The site on this DUF4325 domain-containing protein posed a mixed chemical problem: leucines and a tyrosine lay among acidic side chains, threonines and an arginine. A binder had to cover the nonpolar surface while finding partners for the polar groups it shielded from water.

Target sequence: MKISVKKVIDSNIAVSASKGELLFKEVSNALLQNDYVELDFSEITDLTTAFLNVAIGHLYKNFSSEELNEKLKLLNLDELDMYLVTQVIQRVKKNEEEEEEFKQLIKEVLDDGESSSY

Starting antibody Fv: VH: QVQLQESGPGLVKPSQTLSLTCSFSGFSLSDEASAVGWIRQPSGKGLEWLAHILINDKKSYNPSLKSRLTISKDTSKNQVSLKITSVTAADTAVYFCAHLNVEFRKYDYWGQGTLVTVSS VL: DIQMTQSTSSLSASVGDRVTITCRASQSISSQLNWYQQKPGKAVKLLIYYASSLASGVPSRFSGSGSGTDYTLTISSLQQEDFATYFCQQRLSLPYTFGQGTKLEIK

The two are predicted to dock like this:
Amino acid sequence: MKISVKKVIDSNIAVSASKGELLFKEVSNALLQNDYVELDFSEITDLTTAFLNVAIGHLYKNFSSEELNEKLKLLNLDELDMYLVTQVIQRVKKNEEEEEEFKQLIKEVLDDGESSSY
Amino acid sequence: QVQLQESGPGLVKPSQTLSLTCSFSGFSLSDEASAVGWIRQPSGKGLEWLAHILINDKKSYNPSLKSRLTISKDTSKNQVSLKITSVTAADTAVYFCAHLNVEFRKYDYWGQGTLVTVSS
Amino acid sequence: DIQMTQSTSSLSASVGDRVTITCRASQSISSQLNWYQQKPGKAVKLLIYYASSLASGVPSRFSGSGSGTDYTLTISSLQQEDFATYFCQQRLSLPYTFGQGTKLEIK
């Protein structure tokens, strides 16, 4: 399934989180129906991390990296736009790793406080 | 306040390696939307883009210089360096470093430039 | 490579004049164009990005327009500090390329 980013957000300018939510919803709906998704960034002239955090980054909170790597492709991004996408994805993955580490540390502290075998 | 400053040797002999350093403040290469580029201007001529470097060490070079360029960064020192090997008189120019806003693709802050003369 | 051409290398004008500087790309660049100002001994200054967006701190007498291959920088009422060299730059693809410059001189 090929999704035109310009058509979904009705703009050449992909800079706002609200426009990002429009794309996130469209892509999420397609992925939930087990479609392979190709996002076409043709005619997008401005692209920001504010847009990408919502449109792409939030997908990693609801779908696994393995599933997205298989089913989601981004088309017609140049080198700098792809760099921004990569940074957004890496930051989301790093934040998830740090959150899990923090949850594990809290669980270890609570378990130690509840279970004093000395 | 964003500031950039170039430093270089002033005079370099033909066939040697030209080394330039850009020191900057007011932004960090830890910011994913910031990069540093190098642009040069031969006397009385136009501007020529040379290279830029991103936070993830991704580097892009002007192909017209046939891989004589090496760009590198030291994020902890807020420095970016450029080397040009096998220089000739054609490399005589004022060299600028500039902040690239990656999201809006604009060189919004430039250094004052440093003159490098290649002469025997 | 995308070639940028500023057909006029030098313009003479007086304070108060309306000045237009043109730039042509060798192919359509879809408004992916910046304008810069250069004065001797000073850092290069960004004036306009994305063909028509005014950079921070740039006076409103500067404006940019155009599309496709043909772009213009306009100064609506020339001031003494505006005598400089002006460059266009395409931001569509690497290598980024600049026009040869248009020098604006006192008449």

HC and LC mark the binder's heavy and light chains, each numbered sequentially, and substitutions were made on the parent sequence, the best design at that point. All structures and outcomes came from computational prediction, and none from an assay.

## Step 1: LC Tyr96

Phenylalanine was put in place of LC Tyr96, which grazed target Leu80. Our calculations indicated that this favored complex formation, and it was carried forward. The new ring packed against target Leu80, and LC Gln32 gained contact with target Thr45. Removing the hydroxyl probably made the ring a better neighbor for leucine.

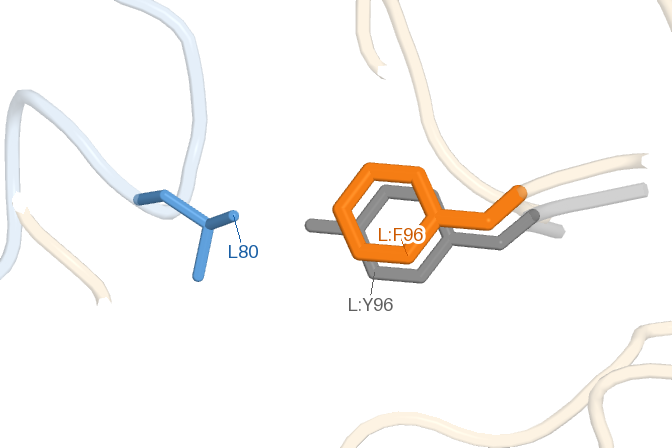
Phenylalanine (orange) in place of LC Tyr96 (gray), with target Leu80 (blue). Throughout, dashed lines are the polar contacts of just the one model drawn; only those that persist from model to model count as bonds in the text.

## Step 2: HC Phe104

Asparagine was tried in place of HC Phe104, which rested on target Val15, Asp46 and Thr48. Our model estimated that this greatly diminished binding, and the parent sequence was retained. The variant could not be placed reliably on the target. A small amide presumably could not replace the broad aromatic surface.

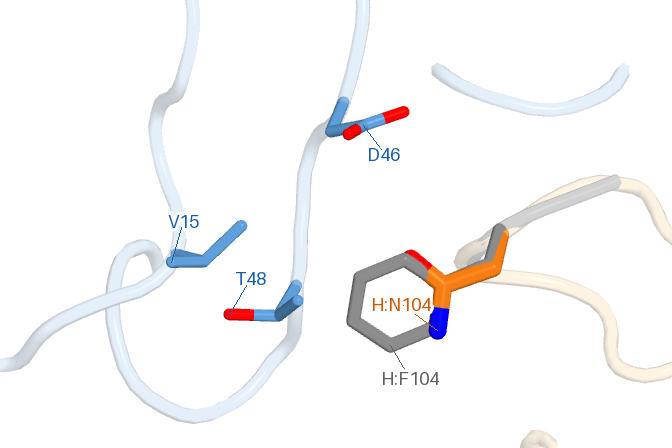
Asparagine in place of HC Phe104, overlaid on the parent pose, with target Val15, Asp46 and Thr48.

## Step 3: LC Leu92

Lysine was put in place of LC Leu92, which lightly touched target Asp78. Predicted affinity climbed steeply, and the substitution was kept. Lysine also made only marginal contact with that aspartate, while LC Leu94 gained packing against target Glu79. Longer-range attraction to this acidic patch may have helped, although no new salt bridge appeared.

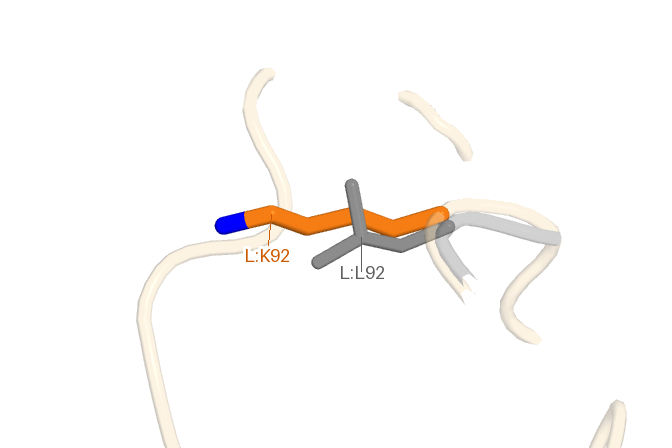
Lysine in place of LC Leu92, with no target residue near enough to be drawn.

## Step 4: HC Asn56

Threonine was introduced in place of HC Asn56, which lay against target Tyr83. According to the prediction, this made the binder worse at holding the target, and it was dropped. Threonine still met the same ring, so the contacts did not explain the loss. Its branching near the backbone may have suited the loop poorly.

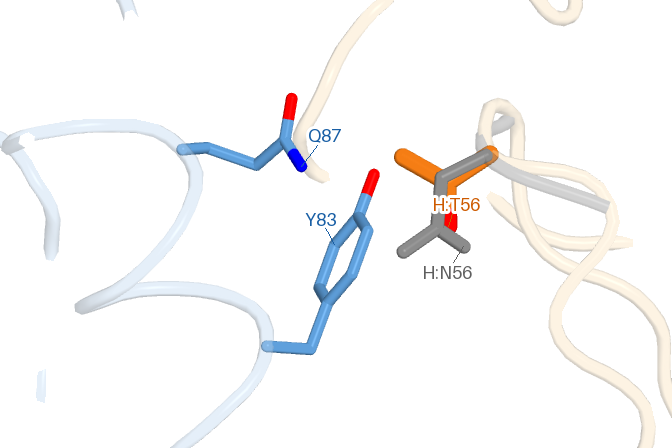
Threonine in place of HC Asn56, with target Tyr83 and Gln87.

## Step 5: HC Glu32

Aspartate was put in place of HC Glu32, which had a backbone hydrogen bond with target Tyr83, packing with Gln87 and a salt bridge with Arg91. The variant's modelled binding paralleled that of the parent sequence, which was retained. Aspartate kept these interactions and added a hydrogen bond to target Gln87, while LC Leu94 lost its packing against target Glu79. Either acid apparently served the arginine.

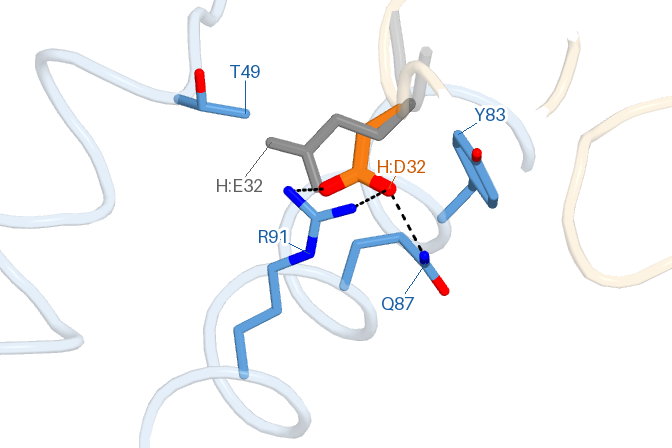
Aspartate in place of HC Glu32, with target Thr49, Tyr83, Gln87 and Arg91.

## Step 6: HC Ile55

Phenylalanine was tried in place of HC Ile55, another neighbor of target Tyr83. Computed affinity moved sharply downward, and the substitution was discarded. No dependable bound arrangement emerged, so new contacts could not be assigned. The larger, rigid ring may have been too bulky for this position.

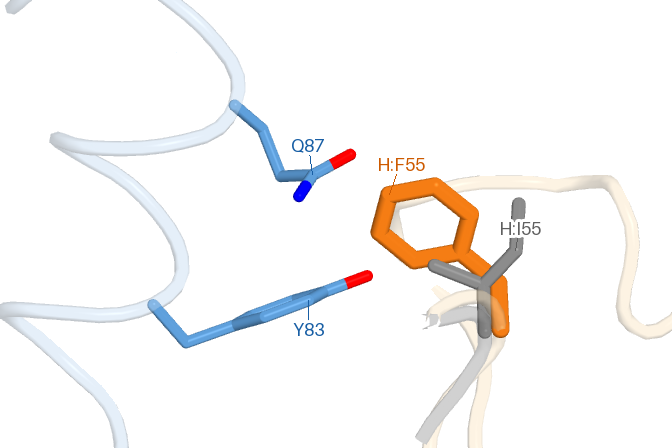
Phenylalanine in place of HC Ile55, overlaid on the parent pose, with target Tyr83 and Gln87.

## Step 7: HC Ala33

Valine was tried in place of HC Ala33, which had no consistent contact with the target. Our calculations indicated that this favored complex formation, and it joined the parent sequence. Valine just reached target Thr49 and Leu84, its added carbons plausibly filling a small gap.

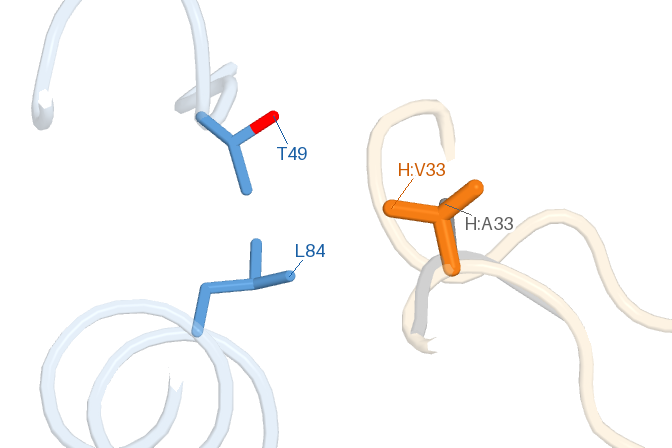
Valine in place of HC Ala33, with target Thr49 and Leu84.

## Step 8: HC Glu103

Glutamine was introduced in place of HC Glu103, which packed against target Thr48 and Leu84 and hydrogen-bonded to the backbone and side chain of target Thr49. Our model estimated that this diminished binding, so glutamate stayed. Glutamine preserved those contacts, although HC Leu54 lost its packing against target Leu80. The neutral amide was probably a weaker hydrogen-bond acceptor than the carboxylate.

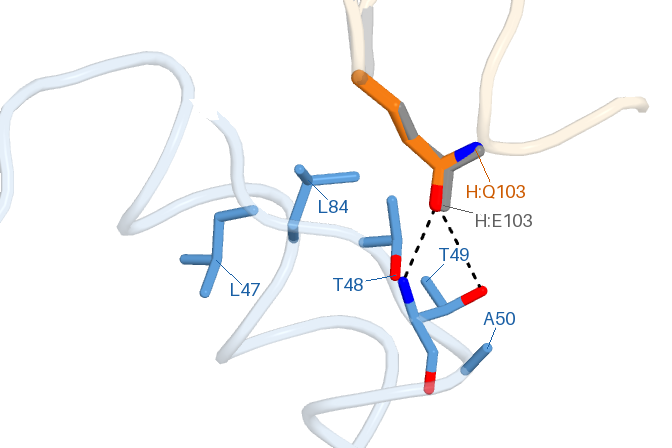
Glutamine in place of HC Glu103, with target Thr48, Thr49 and Leu84.

## Step 9: HC Asn56

Aspartate was put in place of HC Asn56, which contacted target Tyr83. Predicted affinity was preserved, and the parent sequence stood. Aspartate packed against the same tyrosine. Taken with the threonine result, this suggested that shape mattered more than charge here, since aspartate and asparagine have nearly the same outline.

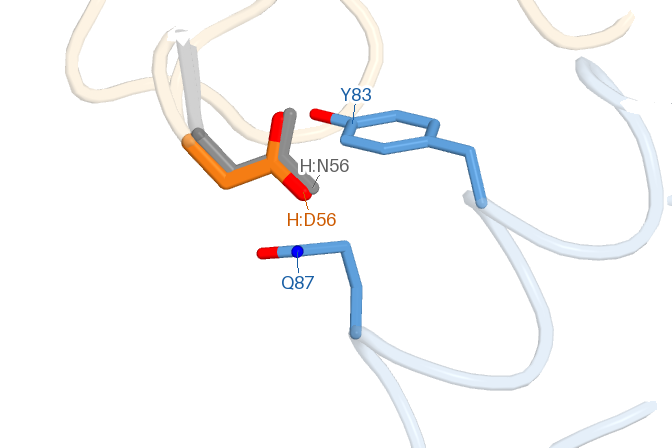
Aspartate in place of HC Asn56, with target Tyr83 and Gln87.

## Step 10: LC Gln32

Asparagine was introduced in place of LC Gln32, which rested against target Thr45. According to the prediction, this made the binder far worse at holding the target, and it was set aside. Asparagine only brushed the threonine. Being one methylene shorter, it probably lacked the reach for a close fit.

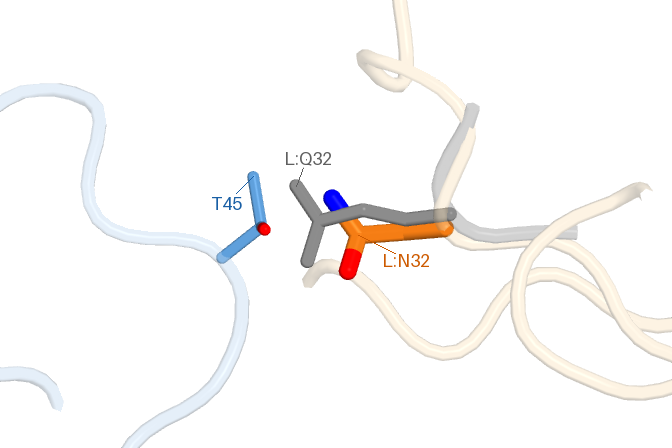
Asparagine in place of LC Gln32, with target Thr45.

## Step 11: HC Ile55

Glycine was put in place of HC Ile55, which packed against target Tyr83. The variant's computed binding roughly matched that of the parent sequence, which was retained. Glycine scarcely touched that tyrosine and HC Val102 lost its packing there, while HC Glu32 gained packing against target Arg91. The position seemed to tolerate lost bulk more readily than added bulk.

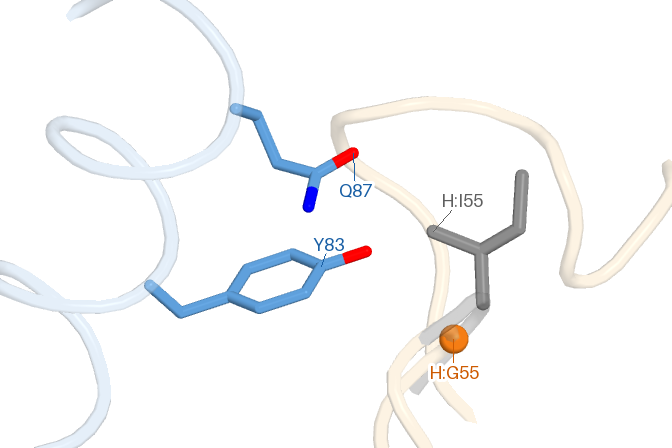
Glycine in place of HC Ile55, with target Tyr83 and Gln87.

## Step 12: LC Gln32

Tyrosine was tried in place of LC Gln32, a packing partner of target Thr45. Predicted affinity fell steeply, and glutamine was kept. Tyrosine still met the threonine, but LC Tyr50 and LC Arg91 lost their hydrogen bonds to it, and LC Tyr50 lost contact with target Ile13. The large ring probably displaced its neighbors.

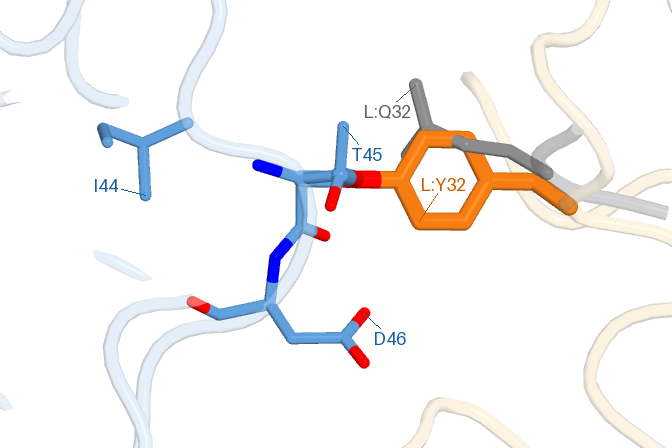
Tyrosine in place of LC Gln32, with target Ile44, Thr45 and Asp46.

## Step 13: HC Glu103

Isoleucine was put in place of HC Glu103, which hydrogen-bonded to target Thr49 and lay against Thr48 and Leu84. Our calculations indicated that this strongly disfavored complex formation, and it was not adopted. No trustworthy complex was obtained. Isoleucine's side chain cannot form hydrogen bonds, which may explain why it fared worse than glutamine.

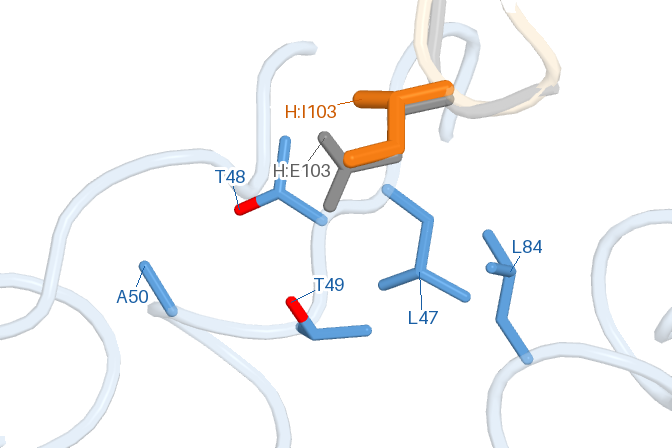
Isoleucine in place of HC Glu103, overlaid on the parent pose, with target Thr48, Thr49 and Leu84.

## Step 14: HC Phe104

Tyrosine was introduced in place of HC Phe104, which in this parent sequence rested on target Thr48. Our model estimated that binding was essentially unchanged, and phenylalanine stayed. Tyrosine kept the same contact, suggesting that the ring mattered and the hydroxyl was merely accommodated.

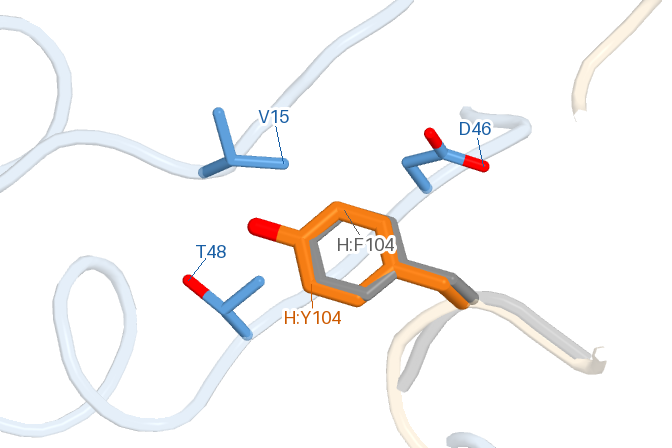
Tyrosine in place of HC Phe104, with target Val15, Asp46 and Thr48.

## The resulting design

The best design combined phenylalanine in place of LC Tyr96, lysine in place of LC Leu92 and valine in place of HC Ala33. Its interface was modelled with confidence, and its predicted binding far exceeded that of the start.

Final sequence: VH: QVQLQESGPGLVKPSQTLSLTCSFSGFSLSDEVSAVGWIRQPSGKGLEWLAHILINDKKSYNPSLKSRLTISKDTSKNQVSLKITSVTAADTAVYFCAHLNVEFRKYDYWGQGTLVTVSS VL: DIQMTQSTSSLSASVGDRVTITCRASQSISSQLNWYQQKPGKAVKLLIYYASSLASGVPSRFSGSGSGTDYTLTISSLQQEDFATYFCQQRKSLPFTFGQGTKLEIK

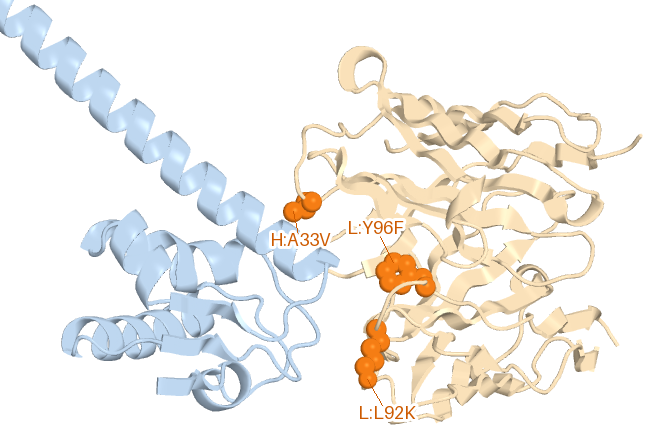
The final complex, with the target pale blue, the binder pale orange and side chains differing from the start as orange spheres.

## What the target asked of a binder

In the modelled complex, HC Leu54 and HC Val102 covered target Leu80 and Tyr83, HC Arg105 paired with target Asp78 and Asp81, and LC Tyr50 and LC Arg91 held the target loop at Thr45 and Asp46. These binder positions were not varied.

Among those tested, the predictions favored glutamate at HC 103 for target Thr49, an aromatic ring at HC 104 for target Thr48, and glutamine at LC 32 for target Thr45. Either acid at HC 32 suited target Arg91. They also favored phenylalanine at LC 96 and valine at HC 33 near the target's leucines, and lysine at LC 92 near its acidic patch.

The predictions argued against removing the carboxylate at HC 103 or the ring at HC 104, using a shorter or bulkier residue at LC 32, and placing phenylalanine at HC 55 or threonine at HC 56 beside target Tyr83.